Haze protective factor 1 and a nanobody: which side chains suit this surface?

The surface this nanobody covers on Haze protective factor 1, a Streptomyces protein, mixes greasy side chains with charged ones. Acidic groups are common, and an arginine sits among them. The sequence shown may be one domain of the protein.

Target sequence: MEDDALLRESTIVPIDRSIFGIDEERSPEEPERPYWVDLPMDAEPVRVGRATVRVLSKVESHDATVTIEVSRGPYQDAAPDFDLLGEWPYSTASGAASLYNIDGPLMSFTLKPASAYTVQVWRKGGSTAVAKHAEIVGKVYPIEGLEEYVIRFWAS
Starting binder sequence: DVQLVESGGGLVQPGGSLRLSCAASGDTSRIITMGWYRQAPGKQRELVATIAINGSTNYADSVKGRFTISRDNAKNTVYLQMNSLRPEDTAVYYCNAFVALSRGRFYDYWGQGTLVTVSS

Backbone model:
Amino acid sequence: MEDDALLRESTIVPIDRSIFGIDEERSPEEPERPYWVDLPMDAEPVRVGRATVRVLSKVESHDATVTIEVSRGPYQDAAPDFDLLGEWPYSTASGAASLYNIDGPLMSFTLKPASAYTVQVWRKGGSTAVAKHAEIVGKVYPIEGLEEYVIRFWAS
Amino acid sequence: DVQLVESGGGLVQPGGSLRLSCAASGDTSRIITMGWYRQAPGKQRELVATIAINGSTNYADSVKGRFTISRDNAKNTVYLQMNSLRPEDTAVYYCNAFVALSRGRFYDYWGQGTLVTVSS
């Protein structure tokens, strides 16, 4: 069976300066495209560009679990306790994607190159993260458990 | 580039107040966070307060409840309201901007610093 089986991989993202993102390896032959940090740096929680995503966390510095899911078809249901931040068209370039924080790549995953996808970003804990941070800062290290993210891709 | 100009430092008695301002100019659309750091003689530069794009703030424990950072996005200016000042707040205060440069790079821009002296 062609890889209809979903990629589902998780990692801890050390979020710093409130941002993390997704970007794809570049080749010399491809047209220039923005890096994930070249997307608009505004208060929108998610910005999506060609082969890039920028996510803005509610908390400046903390560790969040981020899960990448890839499937053949659209997802129907919200994960329990997650809020949908949005859904966008996503065009792959190389398909050699990674999660990034400001220090660099953290976890690699594969999408089909030069292909049209839909991407969704889900967040758990967005409504409570700031208050929980205030309760635990200076007491617990690392700071974790404030937010969790699921980033879902499916081919269009 | 981003240029940062601080103002508002000076001499003040313990228990007094000062308001620092930092105006950012240049390529300001790429600023991720702005903030204030301080450096007392013989000490390392330390974080005082930061403010992110979405208004999220962070403070050093030593200044919580006394200092407030705020941002005027229309003016690209951040402010540090310093209340209940103590002699240990004496330092040069530096404005900082953390900026996303092109091609996936980041850079910290710094102002020249403004001196705050708290003494009786």
């Amino acid at each position: 069976m062609e890889d209809d089986a979903l990629l589902r991989e998780s990692t801890i993202v050390p979020i710093d300066r409130s941002i993390f993102g997704i970007d794809e390896e570049r080749s010399p032959e491809e047209p220039e495209r923005p890096y994930w940090v070249d997307l608009p740096m505004d208060a929108e929680p998610v910005r999506v560009g060609r082969a890039t995503v920028r996510v803005l966390s509610k908390v400046e510095s903390h560790d969040a679990t981020v899960t990448i899911e890839v499937s053949r078809g659209p997802y129907q249901d919200a994960a329990p306790d997650f809020d949908l931040l949005g859904e966008w068209p996503y065009s792959t370039a190389s398909g050699a994607a990674s999660l990034y924080n400001i220090d660099g790549p953290l976890m690699s995953f594969t999408l089909k190159p030069a292909s049209a996808y839909t991407v969704q970003v889900w967040r758990k804990g967005g409504s409570t993260a700031v208050a929980k941070h205030a309760e635990i800062v200076g007491k617990v290290y690392p700071i974790e458990g404030l937010e969790e993210y699921v980033i879902r891709f499916w081919a269009s | 580039d981003v240029q940062l100009v601080e103002s508002g430092g000076g001499l003040v008695q313990p228990g007094g107040s000062l308001r620092l301002s930092c105006a950012a100019s240049g390529d300001t659309s790429r600023i991720i966070t702005m903030g204030w750091y301080r450096q007392a003689p013989g000490k390392q530069r330390e974080l005082v307060a930061t403010i992110a794009i979405n208004g999220s703030t962070n403070y050093a424990d030593s200044v919580k409840g006394r200092f407030t950072i705020s941002r005027d996005n229309a003016k690209n200016t951040v402010y540090l309201q310093m209340n209940s000042l103590r002699p240990e707040d004496t330092a040069v205060y530096y404005c900082n901007a953390f900026v996303a440069l092109s091609r996936g790079r980041f850079y910290d821009y710094w102002g020249q610093g403004t001196l705050v002296t708290v003494s009786s």

Residue numbers simply count along each chain, not by an antibody scheme. No laboratory measurement stands behind what follows: the structures are computed, and each effect is called from a structure prediction model's own view of the interface.

At the start, CDR1 of the binder places Arg30 against target Val37, Asp38 and Leu39, Ile32 against Ile19 and Met41, and Thr33 on Arg17. In CDR2, Thr50 reaches Glu60, Ile53 lies on Met41 and Asp42, and Asn54 meets Leu56 and Ser57. In CDR3, Phe98 and Phe106 share Ile102, Arg103 pairs with Glu32, and Asp108 pairs with Arg17. Each candidate changes the current lead and replaces it only if predicted to be better.

What consequence does the candidate Ala52Lys with Leu101Lys have for the binding of the binder to the target?

Prediction: binding becomes much weaker. In the lead, the binder's Ala52 (CDR2) sits lightly beside target Ser18, and Leu101 (CDR3) beside Asp38. With both lysines the model finds no placement it trusts, so no new contacts can be read. A long, charged Lys52 probably crowds a spot that held a small side chain, though the two edits cannot be separated.

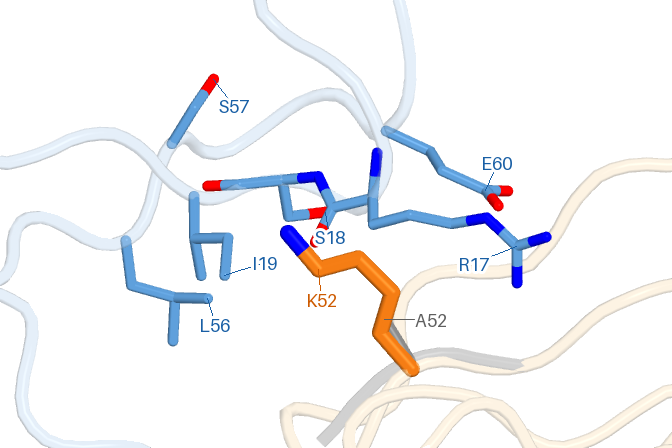
Ala52Lys laid onto the earlier pose, old side chain gray, new one orange, with target residues including Arg17, Ser18 and Glu60 in blue. Throughout, dashed lines are the polar contacts of just the one model drawn; the text goes by what most predictions agree on, which may be fewer bonds.

Evaluate the effect of Arg30Ile with Asp108Gly on the affinity of the binder for the target.

Prediction: affinity decreases sharply. The binder's Arg30 (CDR1) hydrogen-bonds to the backbone of target Val37 and Leu39 and lies on Asp38, while Asp108 (CDR3) forms a salt bridge with Arg17. Neither isoleucine nor glycine can replace those charged partners, which likely explains why the model loses its confident placement.

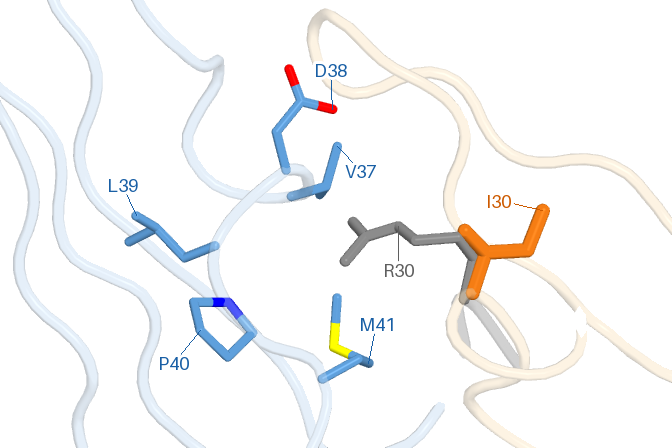
Arg30Ile laid onto the earlier pose, near target Val37, Asp38 and Leu39.

True or false: relative to the current lead, Thr33Asp with Arg103Gly would favor binding to the target.

Prediction: false; it would strongly disfavor binding. The binder's Thr33 (CDR1) hydrogen-bonds to target Arg17, and Arg103 (CDR3) pairs with Glu32 and lies on Tyr35. The variant has no dependable modelled pose. An aspartate might seem suited to Arg17, but glycine gives up the charge facing Glu32, a likely part of the loss.

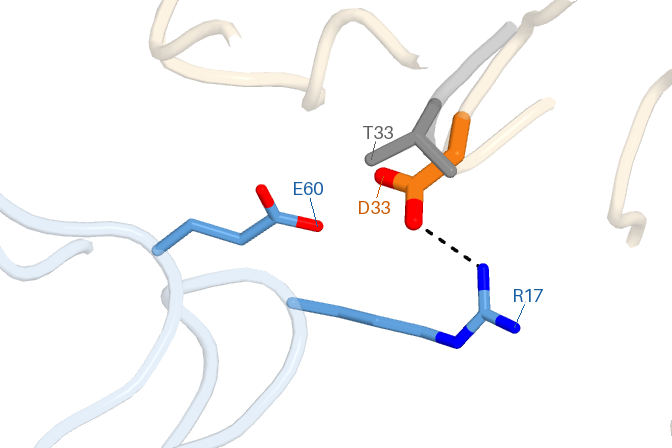
Thr33Asp, with target Arg17 and Glu60.

Evaluate Phe98Ser with Leu101Phe: better binder, worse binder, or equivalent?

Prediction: a much worse binder. The binder's Phe98 (CDR3) rests on target Arg17 and Ile102; Leu101, in the same loop, only grazes Asp38. After the edits, the model cannot place the binder with confidence. Serine is small and polar, so it probably cannot fill the greasy contact with Ile102, and the new phenylalanine at 101 does not make up for it.

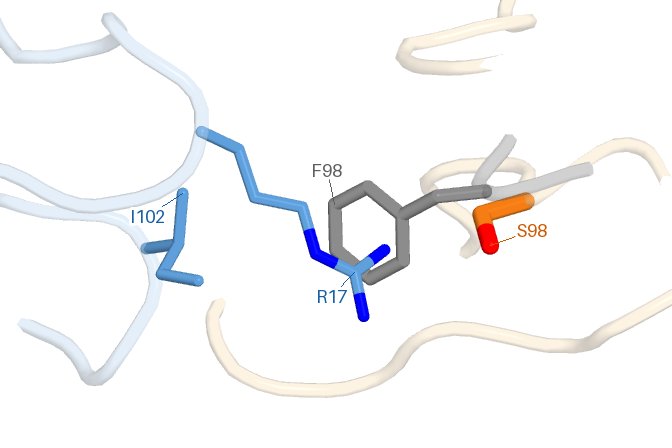
Phe98Ser, with target Arg17 and Ile102.

Tell me whether the Ala100Ile, Arg103Ile variant gains or loses affinity for the target.

Prediction: it loses affinity. Both edits are in CDR3. Ala100 starts with only light contact to target Val37 and Met41; as isoleucine it lies on Trp36, Val37 and Ile102. Ile103 trades the Glu32 salt bridge and Tyr35 for Pro34 and Gly104. The pose shifts, and the binder's Arg30 swaps its backbone hydrogen bonds for a salt bridge with Asp38. The added greasy contact apparently does not repay what is lost.

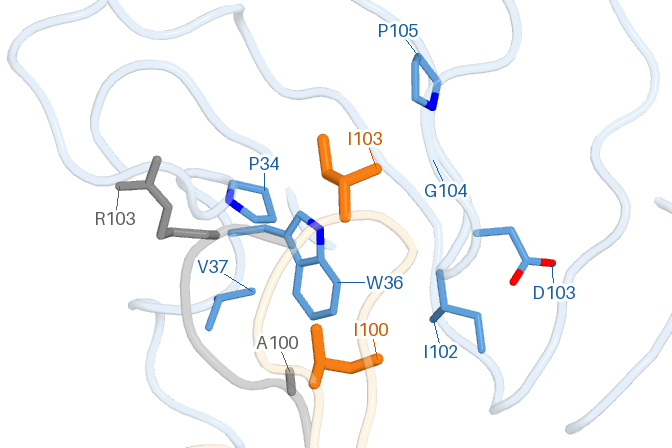
Arg103Ile and Ala100Ile, the old binder laid onto the new pose, around target Pro34, Trp36, Val37 and Ile102.

Should I prioritize Phe98Tyr with Asp108Phe when choosing which binders to make?

Prediction: no, deprioritize it; binding falls steeply. In CDR3, the binder's Phe98 covers target Arg17 and Ile102, and Asp108 pairs with Arg17. The variant yields no trustworthy pose. Tyr98 keeps an aromatic ring but adds a polar hydroxyl, while Phe108 has no negative charge to offer Arg17. The second change looks like the more obvious cost, but the pair does not prove it.

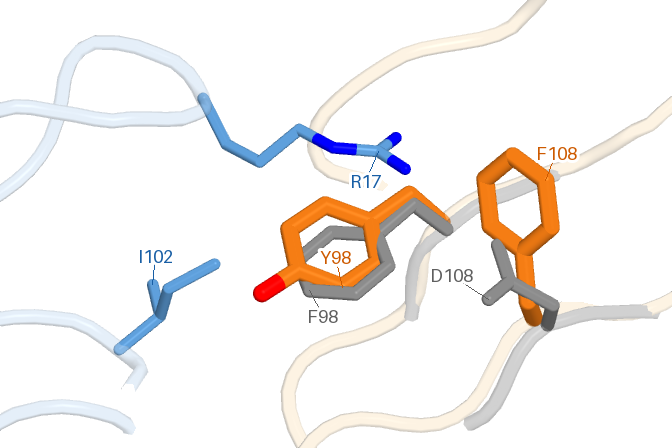
Phe98Tyr and Asp108Phe laid onto the earlier pose, beside target Arg17 and Ile102.

What consequence does Ser102Gly with Arg103Gly have for the binding of the binder to the target?

Prediction: binding becomes much weaker. The binder's Ser102 (CDR3) has only slight contact with target Asp38, whereas its neighbor Arg103 holds Glu32 and Tyr35. The modelled placement is again unreliable. Two adjacent glycines probably loosen the loop as well as removing the positive charge.

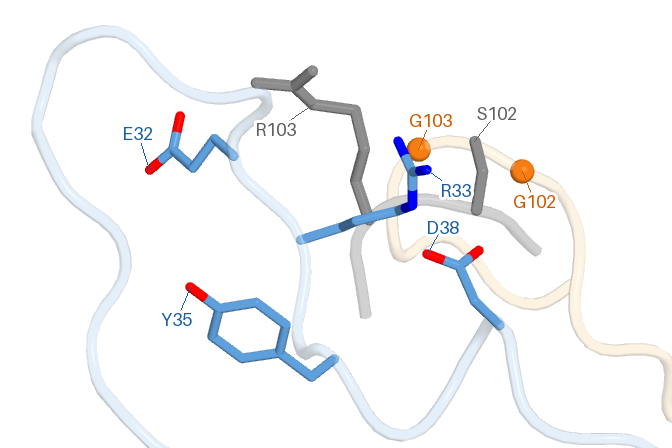
Arg103Gly and Ser102Gly, with target Glu32, Arg33, Tyr35 and Asp38.

Evaluate the effect of Asn58Val with Arg103Gly on the affinity of the binder for the target.

Prediction: affinity decreases by a large margin. The binder's Asn58 (CDR2) starts at the fringe, near target Glu60; valine lies against that acid. Gly103 (CDR3) keeps only faint contact around Glu32. Elsewhere, Arg30 loses Asp38 and Leu39, and Ile32 loses Met41, while Phe106 gains Trp36. Losing the arginine's charge beside Glu32 is a plausible cause, and a greasy valine is a poor match for Glu60.

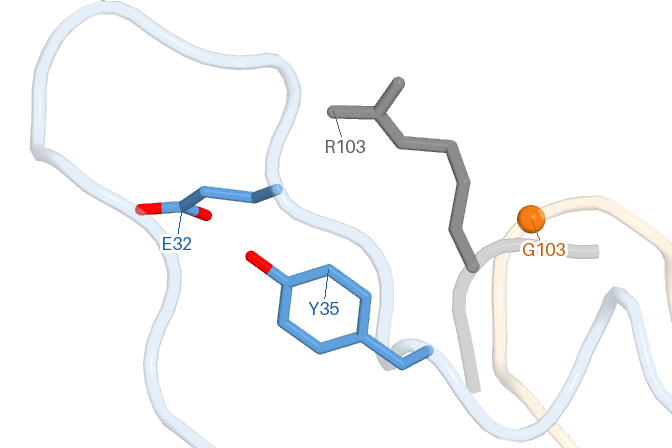
Arg103Gly, with target Glu32 and Tyr35.

True or false: relative to the current lead, Arg30Ile with Ile53Trp would favor binding to the target.

Prediction: false; it would strongly disfavor binding. The binder's Arg30 (CDR1) serves target Val37, Asp38 and Leu39, and Ile53 (CDR2) lies on Met41 and Asp42. No confident placement survives. Ile30 lacks the positive charge that suits Asp38, and the bulky Trp53 may not fit where isoleucine did.

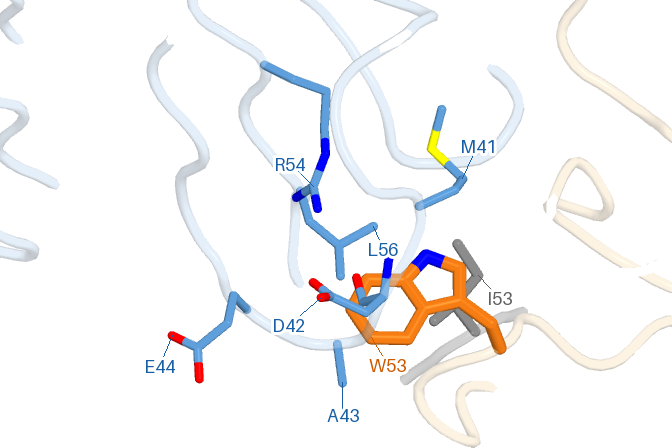
Ile53Trp laid onto the earlier pose, near target Met41, Asp42 and Leu56.

Evaluate Arg30Val with Phe106Ile: better binder, worse binder, or equivalent?

Prediction: a much worse binder. Besides Arg30 and its contacts at target Val37 to Leu39, this candidate alters the binder's Phe106 (CDR3), which lies on Val37 and Ile102. The model has no firm pose to offer. Valine cannot supply arginine's charge; isoleucine stays greasy but loses the broad aromatic ring. Either change could contribute.

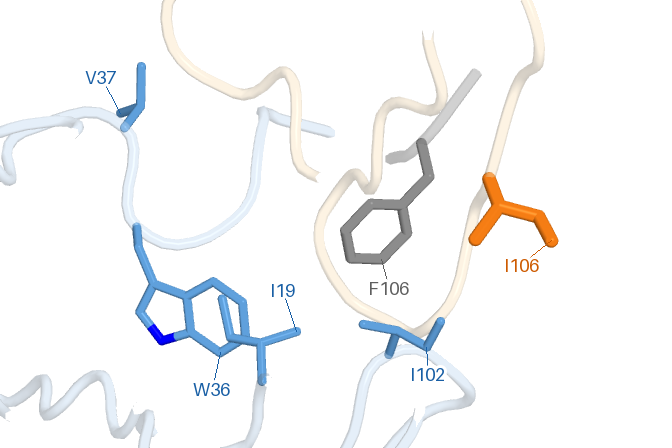
Phe106Ile, with target Ile19, Trp36, Val37 and Ile102.

Tell me whether the Ile53Phe, Ala100Ser variant gains or loses affinity for the target.

Prediction: it loses a great deal of affinity. The binder's Ile53 (CDR2) touches target Met41 and Asp42, and Ala100 (CDR3) sits lightly by Val37 and Met41. The variant cannot be placed reliably. Phenylalanine is larger than isoleucine and may not fit, while serine brings polarity to a greasy neighborhood.

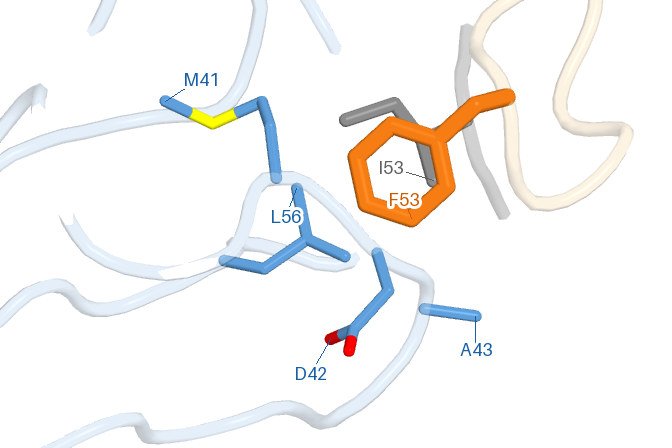
Ile53Phe laid onto the earlier pose, by target Met41, Asp42, Ala43 and Leu56.

Should I prioritize Ile53Leu with Asn54Asp when choosing which binders to make?

Prediction: yes, prioritize it; binding rises. Both edits are in CDR2. Leu53 keeps target Met41 and Asp42 and adds Leu56. Asp54 still lies on Leu56, but gives up Asn54's hydrogen bond to the Ser57 backbone for a salt bridge with Lys58. There are costs: the binder's Thr33 loses its hydrogen bond to Arg17, and Lys64 comes near the like-charged Lys139. The new opposite-charge pair and wider greasy contact probably outweigh them. Leu53 and Asp54 carry forward in the new current lead.

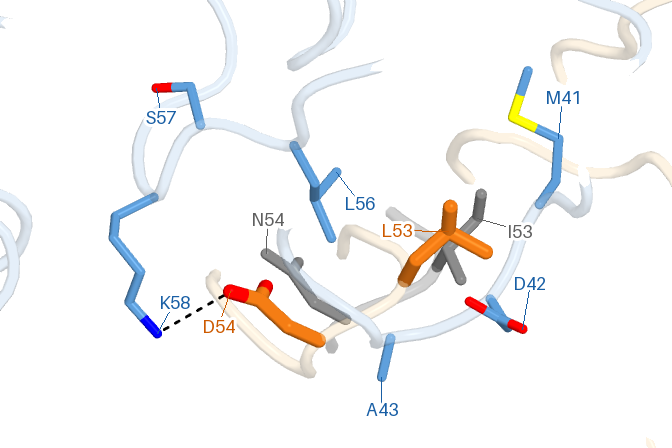
Ile53Leu and Asn54Asp, with target Met41, Leu56, Ser57 and Lys58.

What consequence does Arg30Tyr with Ser102Asn have for the binding of the binder to the target?

Prediction: binding becomes much weaker. The binder's Arg30 (CDR1) still anchors to target Val37, Asp38 and Leu39, and Ser102 (CDR3) skims Asp38. With the edits, confidence in the pose disappears. Tyrosine is polar and large, yet it carries no positive charge for Asp38, a likely weakness.

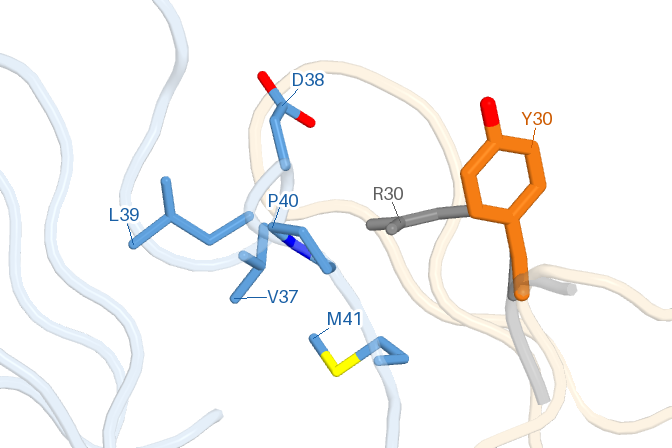
Arg30Tyr laid onto the earlier pose, near target Val37, Asp38 and Leu39.

Evaluate the effect of Thr33Asn with Leu53Trp on the affinity of the binder for the target.

Prediction: affinity decreases sharply. The binder's Thr33 (CDR1) now has only light contact with target Arg17, Ser18 and Glu60, while Leu53 (CDR2) covers Met41, Asp42 and Leu56. The model reaches no dependable placement. Tryptophan is much bulkier than leucine and may be too large here; the part played by Asn33 is unclear.

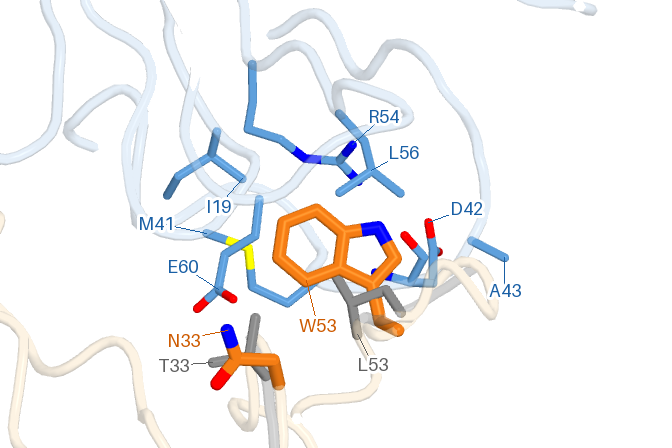
Leu53Trp and Thr33Asn laid onto the earlier pose, with target Met41, Asp42, Leu56 and Glu60 among those drawn.

True or false: relative to the current lead, Thr33Tyr with Phe98Gln would favor binding to the target.

Prediction: false; it would strongly disfavor binding. The binder's Thr33 (CDR1) borders target Arg17, Ser18 and Glu60, and Phe98 (CDR3) lies on Arg17 and Ile102. Again the pose cannot be trusted. Glutamine is polar and lacks a ring, so it is probably a poor partner for Ile102; the much larger Tyr33 may add crowding.

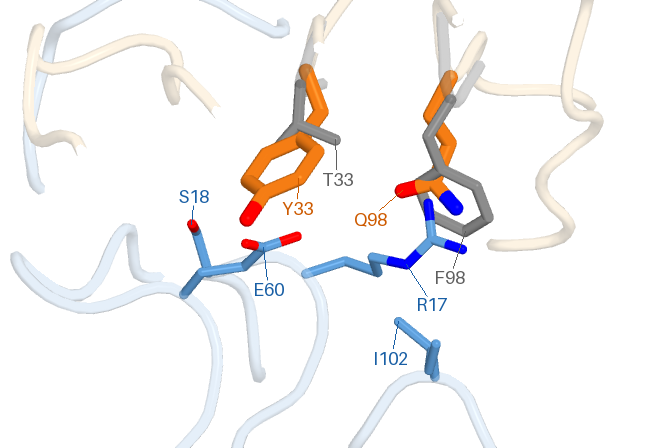
Phe98Gln and Thr33Tyr laid onto the earlier pose, by target Arg17, Ser18, Glu60 and Ile102.

Evaluate Asn58Thr with Tyr59Ser: better binder, worse binder, or equivalent?

Prediction: a better binder. Both edits are in CDR2. In the current lead, the binder's Asn58 lies on target His133, and Thr58 keeps that contact. Tyr59 only brushes Val137; Ser59 brushes His133 too. Nearby, the binder's Asp61 gains contact with Val137 and Gly138. The smaller serine may allow a closer fit, but these modest changes explain the gain only in part. Thr58 and Ser59 join Leu53 and Asp54 in the new current lead.

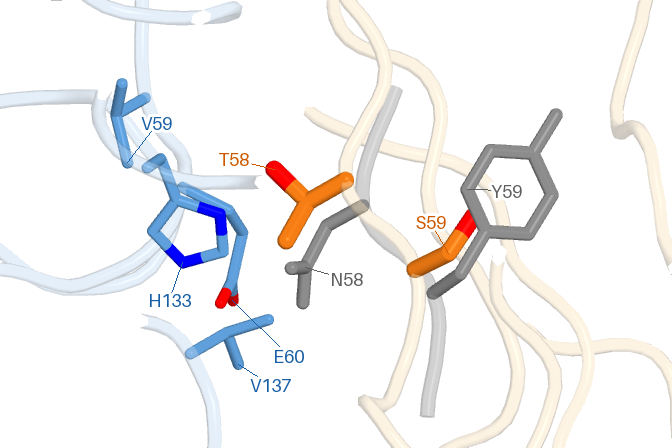
Asn58Thr and Tyr59Ser, with target Val59, Glu60, His133 and Val137.

Tell me whether the Thr50Ala, Leu101Asn variant gains or loses affinity for the target.

Prediction: it loses a great deal of affinity. The binder's Thr50 (CDR2) lies on target Glu60, but Ala50 holds no lasting contact. In CDR3, residue 101 moves from the edge of Asp38 to the edge of Val37. Arg30 loses Asp38 and Leu39, and Asp54 loses Ala43, while Ala100 and Phe106 gain Trp36. Alanine is probably too small and too plain to replace threonine beside Glu60.

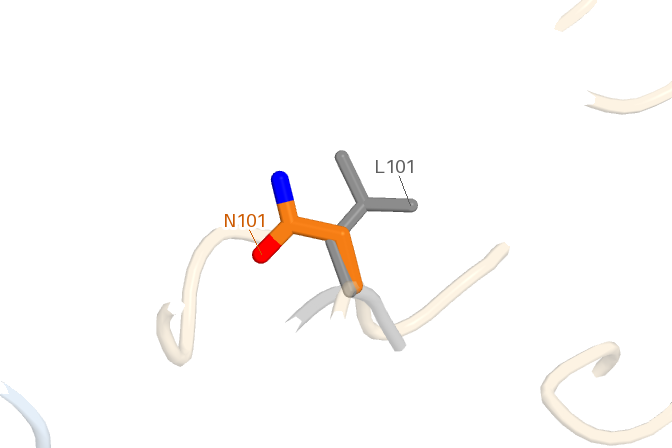
Leu101Asn, with no target residue close enough to be drawn.

Should I prioritize Leu53Ile with Ser102Gly when choosing which binders to make?

Prediction: no, deprioritize it; binding falls steeply. The binder's Leu53 (CDR2) covers target Met41, Asp42 and Leu56, but Ile53 keeps no steady contact. Gly102 (CDR3) moves from the edge of Asp38 to the edge of Glu32. Isoleucine is as greasy as leucine but differently branched, so shape may matter here; glycine's flexibility could also contribute.

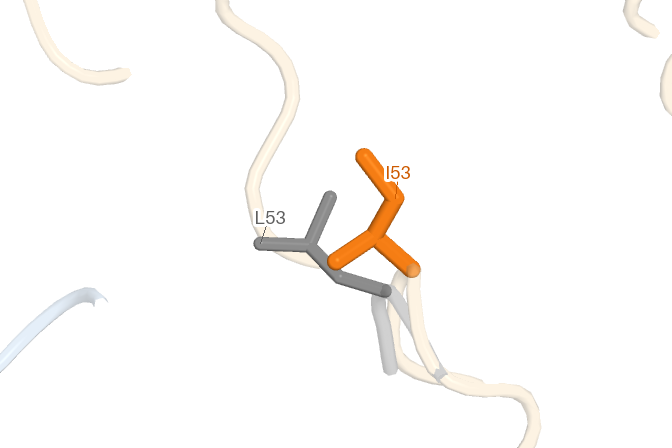
Leu53Ile, the old binder laid onto the new pose, with no target residue close enough to be drawn.

The overall best design therefore carries Ile53Leu, Asn54Asp, Asn58Thr and Tyr59Ser, and is predicted to bind far better than the starting one.

Final binder sequence: DVQLVESGGGLVQPGGSLRLSCAASGDTSRIITMGWYRQAPGKQRELVATIALDGSTTSADSVKGRFTISRDNAKNTVYLQMNSLRPEDTAVYYCNAFVALSRGRFYDYWGQGTLVTVSS

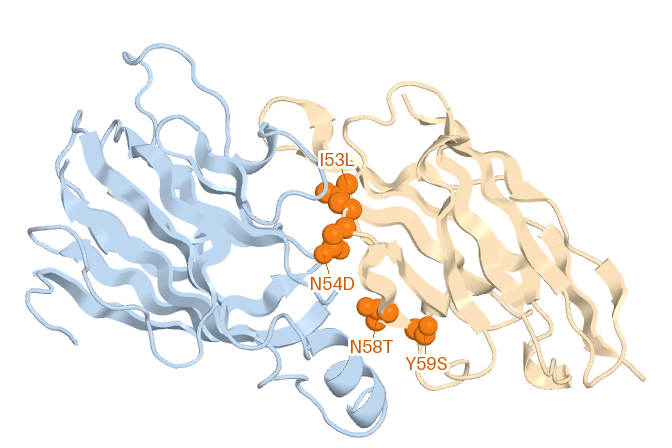
The whole final complex, target pale blue and binder pale orange, with the side chains that differ from the start as orange spheres.

What does this target want from a binder? The predictions favor charge where the target offers its opposite: arginine at binder position 30 for Asp38 and the nearby backbone, arginine at 103 for Glu32, aspartate at 108 for Arg17, and aspartate at 54 for Lys58. They favor phenylalanine at 98 and 106 over the replacements tried, around Ile102. At 53 they favor leucine, over Met41 and Leu56; tryptophan, phenylalanine and a return to isoleucine all appear in losing pairs. Threonine suits 50 and 33 better than anything tried there, and threonine at 58 with serine at 59 suits the edge near His133 and Val137.

What should a designer avoid? The predictions argue against neutral side chains at 30, 103 or 108, polar replacements at 98, and bulky aromatics at 53. No change at 52, 100, 101 or 102 appears in a winning candidate, but those positions touch the target only lightly and were always edited alongside another. Indeed, every candidate here combines two edits, so each lesson about a single position is an inference, and whether any of these designs truly binds remains unknown.